# Tuning a nanobody against an acyl carrier protein

The target is an acyl carrier protein from Cytobacillus, possibly just one domain of it. Proteins of this family hold growing acyl chains during biosynthesis.

Target sequence: MEEKILEIIRGTLEDNESELNINSNLQELGLDSTNIVEILIECELIFDIDVLDNDLNLDDFNNVEDIINYIETLAT

Starting nanobody: QVKLEESGGGLVQAGGSLRLSCAASERSLGIYAMAWFRQAPGAEREFVAVINIRTGSTYYADSVKGRFTISRDNAKVTVYLQMNNLKREDTAVYFCAVIIIREVGNDPSVYWYWGQGTQVTVSS

The site is a helical surface where the target's hydrophobic V37, I41 and L45 lie among acidic E38, E42 and E44. Neighboring loops add D50, L52 and L56.

All structures here are computed, and every effect on binding is a model's judgment of the interface, not a measurement. Numbering runs sequentially along each chain rather than by an antibody scheme. Every swap is in the binder and is tested against the baseline, the best design so far.

## Y to E at position 59, I to K at position 99

Y59 in CDR2 rests against target L56 and L58, and I99 in CDR3 against target I41. What happens when both become charged?

Result: The candidate is a poorer predicted binder, with no reliable pose. Charges probably suit these greasy neighbors badly, though neither swap is tested alone.

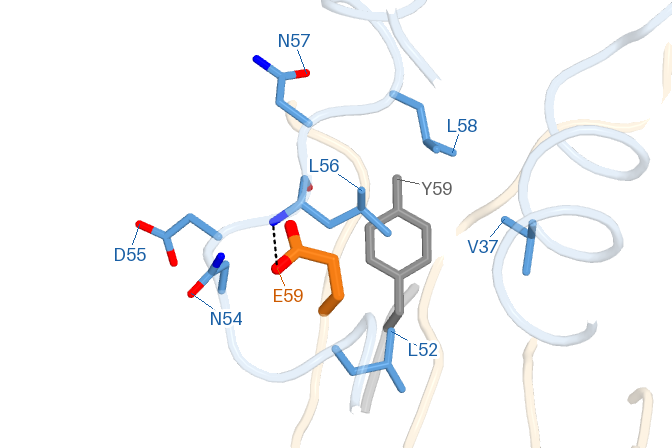
Position 59, Y to E, near target L56 and L58, with the old side chain gray, the new one orange and target residues blue. Only one of the repeated predictions is pictured each time, with dashes for its possible hydrogen bonds; the text goes by what most predictions agree on, which may be fewer bonds.

## T to L at position 55

T55 in CDR2 only grazes target D50. How does leucine fare here?

Result: Predicted affinity is lower, and the model cannot place the binder with confidence. A larger, nonpolar side chain may be an awkward neighbor for aspartate.

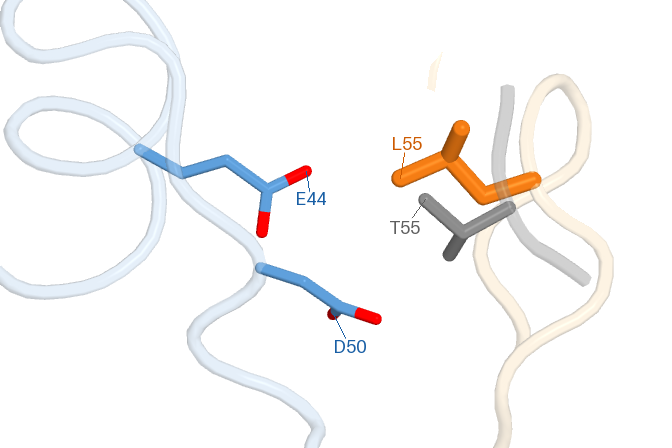
Position 55, T to L, near target E44 and D50.

## R to K at position 54, S to R at position 57

In CDR2, R54 forms a salt bridge with target E44, and S57 hydrogen-bonds to target D50. Does a lysine and arginine pair suit these acids?

Result: The swaps are predicted to destabilize the complex, and no dependable pose emerges. The charges are complementary, so reach or bulk may be the problem.

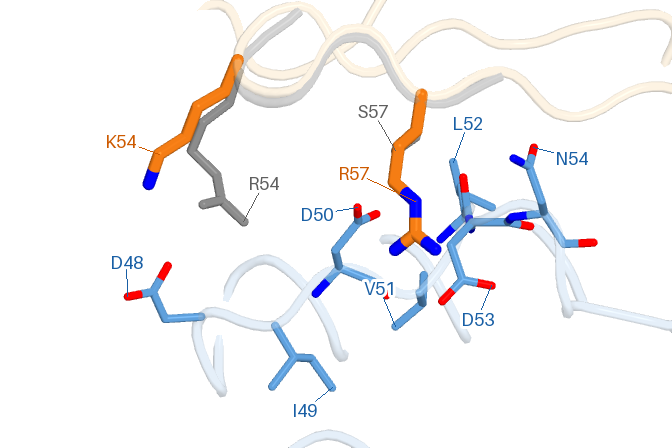
R to K at 54 and S to R at 57, overlaid on the earlier pose near target D48 and D50.

## G to S at position 30, S to Y at position 109

Neither G30 in CDR1 nor S109 in CDR3 keeps a steady hold on the target. What do larger side chains do?

Result: This is a far better predicted binder, and it becomes the baseline with both swaps. S30 still makes no steady contact, while Y109 lies against target E7.

The pose shifts. Binder A33 meets target L45, and in the framework F37 packs against target E38 while R45 forms a salt bridge with it. Binder Y32 leaves target E44, and binder V50 leaves target L52. The tyrosine plausibly provides a new foothold, but a contribution from S30 cannot be excluded.

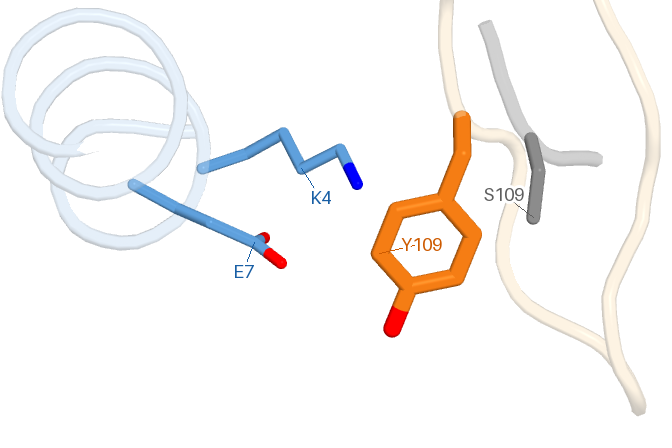
Position 109, S to Y, near target K4 and E7, with the old binder overlaid on the new pose.

## I to A at position 100, I to K at position 101

In CDR3, I100 has no regular target partner, while I101 sits against target L45. How do alanine and lysine compare?

Result: Predicted affinity is much lower. Neither new residue holds a contact, the pose moves, and binder A33 also loses target L45. Uncovering that leucine is a likely cost, although A100 could also alter the loop.

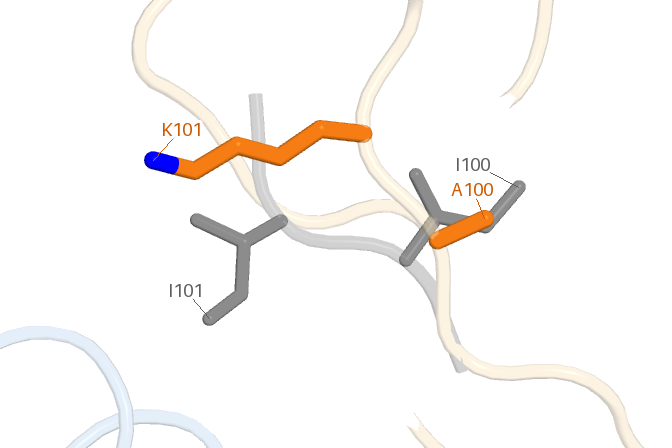
I to A at 100 and I to K at 101, with no target residue close enough to draw.

## R to Y at position 54, I to S at position 99

In the current baseline, R54 pairs with target D48 and I99 packs against target L45. What do tyrosine and serine make of these spots?

Result: The pair is predicted to destabilize the complex severely, leaving no trustworthy pose. Tyrosine cannot form the salt bridge and serine offers little hydrophobic surface, so either could be responsible.

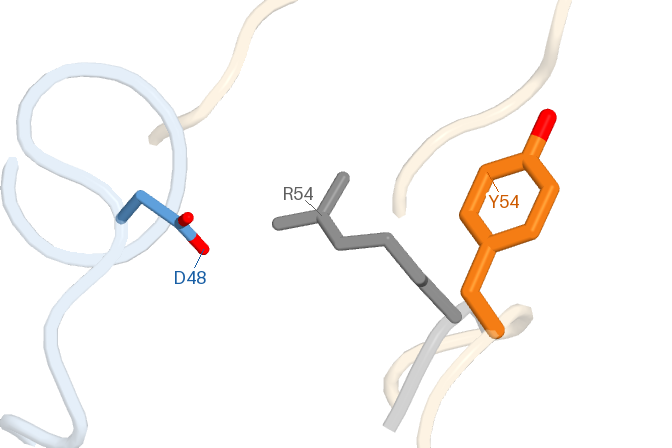
Position 54, R to Y, overlaid on the earlier pose near target D48.

## T to P at position 58, Y to L at position 109

T58 in CDR2 brushes target L52, and Y109 rests on target E7. What follows from proline and leucine?

Result: The candidate is a much poorer predicted binder, and its placement is uncertain. Proline may distort the backbone, while leucine lacks tyrosine's ring and hydroxyl. The two effects cannot be separated.

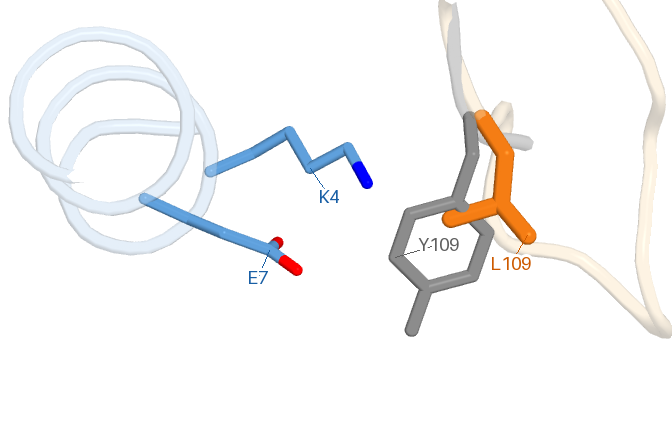
Position 109, Y to L, overlaid on the earlier pose near target K4 and E7.

## S to R at position 57

S57 now makes only glancing contact with target D50. What does arginine do on its own?

Result: Predicted affinity falls sharply, with no convincing pose. Both candidates carrying R57 lose ground, which suggests that a long side chain fits badly here despite the nearby acid.

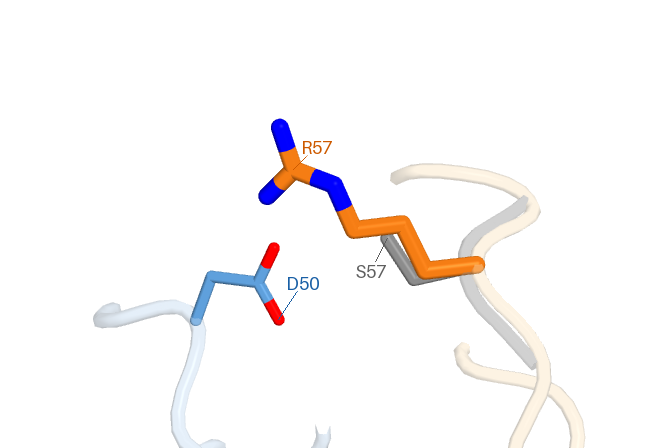
Position 57, S to R, overlaid on the earlier pose near target D50.

## E to Y at position 103

E103 in CDR3 has no lasting target contact. Does trading its charge for a ring matter?

Result: The swap is predicted to destabilize the complex greatly. Y103 finds no steady partner either. CDR2 gains contacts with target D50, L52 and L58, while binder A33 loses target L45 and binder W112 loses packing on target E42. The effect looks indirect, and the contacts do not reveal its cause.

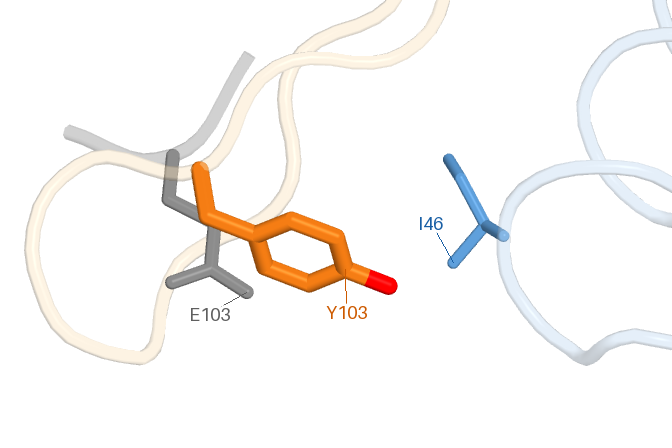
Position 103, E to Y, near target I46.

## Y to L at position 59, W to H at position 112

Y59 lies against target L52 and L56. W112 in CDR3 spans target E38, I41 and E42, and hydrogen-bonds to E42. How do smaller side chains perform?

Result: This is a far poorer predicted binder. L59 keeps both leucines and adds target L58, but H112 retains only target E38. The pose shifts, breaking binder R45's salt bridge. Losing tryptophan's broad surface is a plausible cause, though the swap at 59 may share the blame.

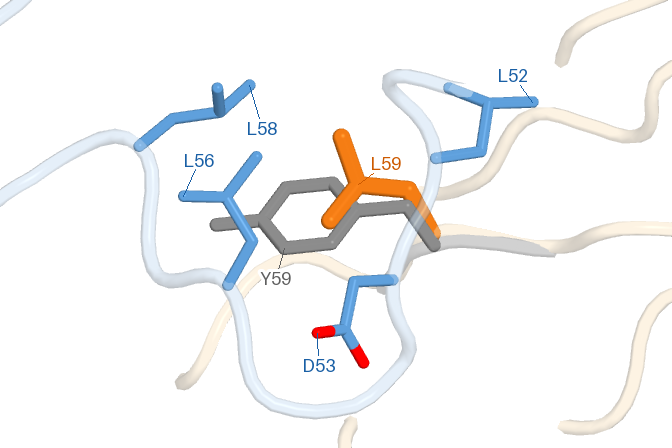
Position 59, Y to L, near target L52, L56 and L58, with the old binder overlaid on the new pose.

## Y to S at position 59

Y59 covers target L52 and L56 with its ring. What if only a small hydroxyl-bearing side chain remains?

Result: Predicted affinity is far lower. The binder adopts a different pose, where S59 touches target L56 and hydrogen-bonds to the backbone of target D53. Together with the glutamate and leucine candidates, this suggests that the aromatic ring helps seat CDR2.

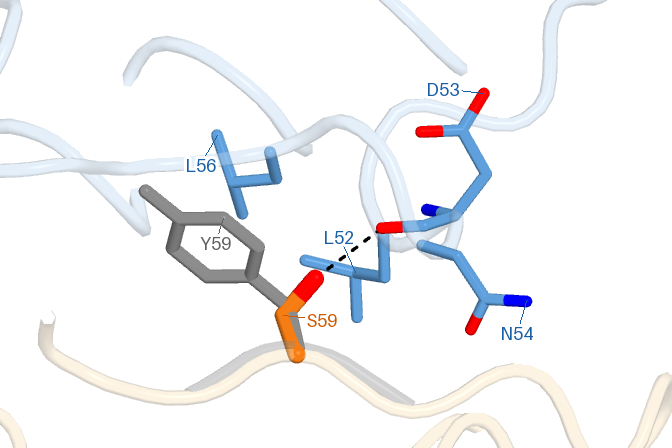
Position 59, Y to S, near target L52, D53 and L56, with the old binder overlaid on the new pose.

## Y to F at position 109, V to I at position 110

Y109 contacts target E7, and its neighbor V110 nestles against target E42 and I46. What comes of two conservative swaps?

Result: They are predicted to destabilize the complex strongly, and no pose is reliable. The missing hydroxyl at 109 may matter, or the extra carbon at 110 may crowd the interface.

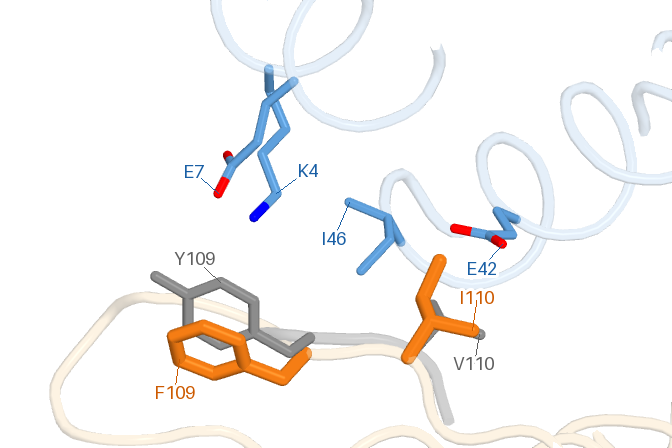
Y to F at 109 and V to I at 110, overlaid on the earlier pose near target E7, E42 and I46.

## V to G at position 110

V110 packs against target E42 and I46. What happens without its side chain?

Result: The candidate is a much poorer predicted binder. G110 merely skims target E42 and L45. The pose slips, binder Y32 returns to target E44, and binder F37 and R45 let go of target E38. Valine probably both fills space and steadies the loop.

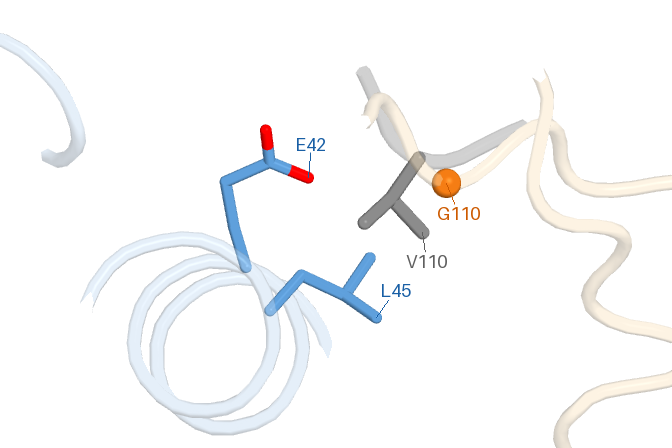
Position 110, V to G, near target E42 and L45, with the old binder overlaid on the new pose.

## V to T at position 50, Y to F at position 109

V50 in CDR2 touches target I41, and Y109 touches target E7. What is the effect of adding a hydroxyl at one and removing it at the other?

Result: Predicted affinity drops steeply, and the model settles on no firm pose. Threonine may put a polar group against isoleucine. F109 again accompanies a loss, but is never tested alone.

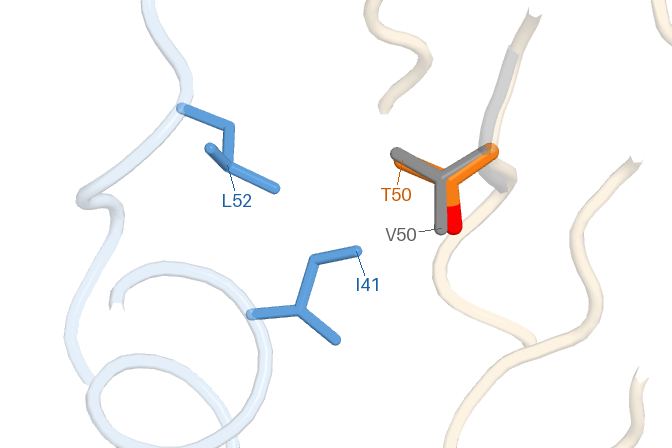
Position 50, V to T, overlaid on the earlier pose near target I41 and L52.

## Y to H at position 109

Y109 sets its ring against target E7. How does a smaller polar ring compare?

Result: Histidine is predicted to destabilize the complex heavily, and the pose becomes uncertain. This single swap shows that position 109 matters to the prediction. Given the serine, leucine and phenylalanine candidates, the spot may need both tyrosine's size and its polar tip.

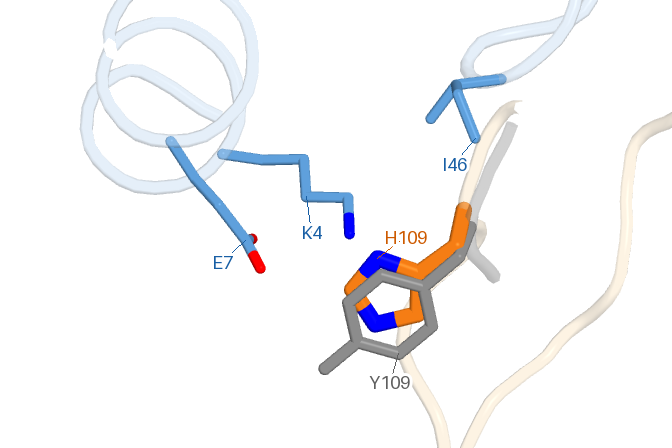
Position 109, Y to H, overlaid on the earlier pose near target K4, E7 and I46.

## A to I at position 33

A33 in CDR1 sits against target L45. What does more hydrophobic bulk do?

Result: This candidate is a far poorer predicted binder. I33 meets target I41 instead, and the pose shifts. Binder V50 loses target I41, while framework F37 and F47 lose packing on target E38 and T34, respectively. Alanine's small size probably lets the surfaces close together.

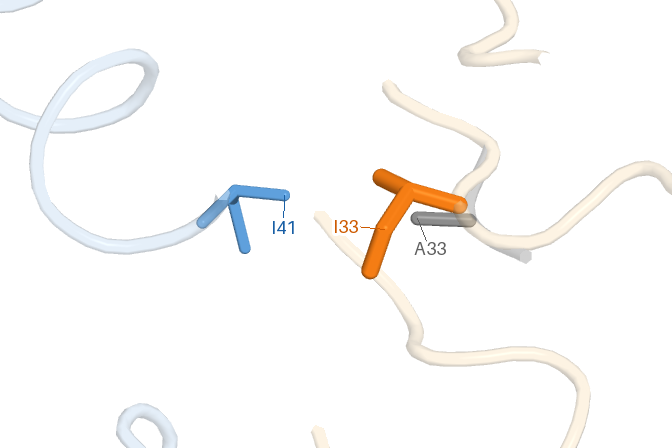
Position 33, A to I, near target I41, with the old binder overlaid on the new pose.

## Y to K at position 32

Y32 in CDR1 now leans on target L45. How does lysine fare in its place?

Result: Predicted affinity is higher, and K32 joins the baseline. It still packs against target L45, presumably through its carbon chain, while binder Y59 trades target L56 for V37. The positive charge may suit this acidic target, but K32 forms no salt bridge, so the reason is uncertain.

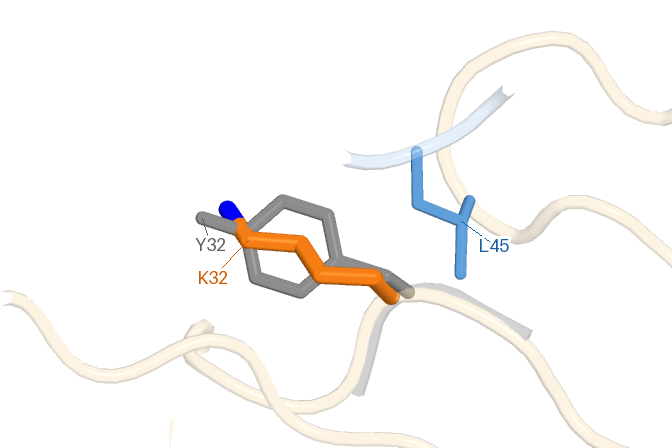
Position 32, Y to K, near target L45.

## V to D at position 104

V104 in CDR3 makes no consistent target contact. Does a negative charge register here?

Result: Predicted affinity is essentially unchanged, so the baseline keeps valine. D104 also lacks a steady partner, and probably faces solvent.

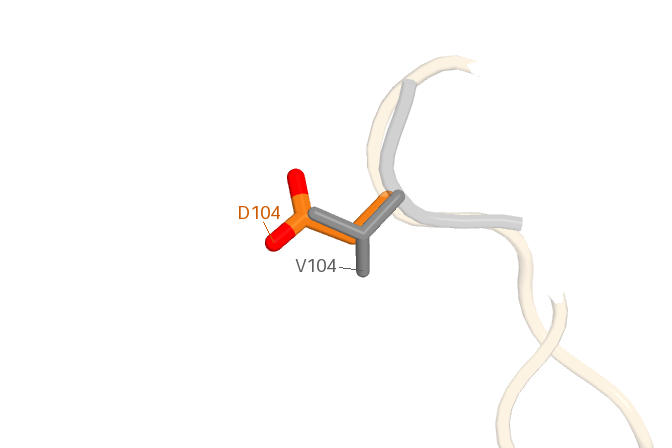
Position 104, V to D, with no target residue close enough to draw.

## The best design

The best design carries G to S at position 30, Y to K at position 32 and S to Y at position 109. It is a far better predicted binder than the start, with a confidently modeled interface.

Final sequence: QVKLEESGGGLVQAGGSLRLSCAASERSLSIKAMAWFRQAPGAEREFVAVINIRTGSTYYADSVKGRFTISRDNAKVTVYLQMNNLKREDTAVYFCAVIIIREVGNDPYVYWYWGQGTQVTVSS

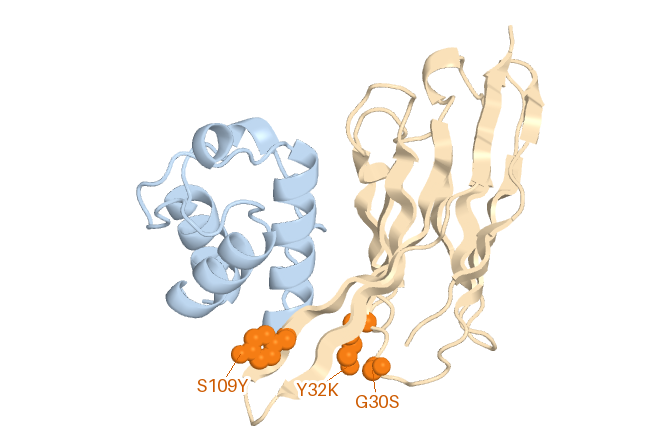
The final complex, with the target pale blue, the binder pale orange and the changed side chains as orange spheres.

## What this target wants

The predictions favor close hydrophobic cover over target I41, L45 and I46. The binder supplies it with a small alanine at 33, valines at 50 and 110, isoleucines at 99 and 101, and the stem of K32. Aromatic rings extend the interface: binder W112 spans target E38, I41 and E42, binder Y59 covers target V37 and L52, and framework F37 and F47 meet target T34.

Polar partners surround that core. Binder R45 pairs with target E38, R54 with target D48 and D107 with target K4, while binder N52 hydrogen-bonds to target E44. Tyrosine is the favored residue at binder position 109, near target E7, although that contact is not a steady feature of the final model.

The predictions argue against adding bulk at binder positions 33, 55 and 57, shrinking 59, 109 or 110, and putting polar side chains in the hydrophobic core, though that last caution rests on paired swaps. Positive charge alone does not guarantee a predicted gain on this acidic surface. Nor is a residue without contacts automatically free to change: binder position 104 tolerates aspartate, but tyrosine at 103 is predicted to be costly.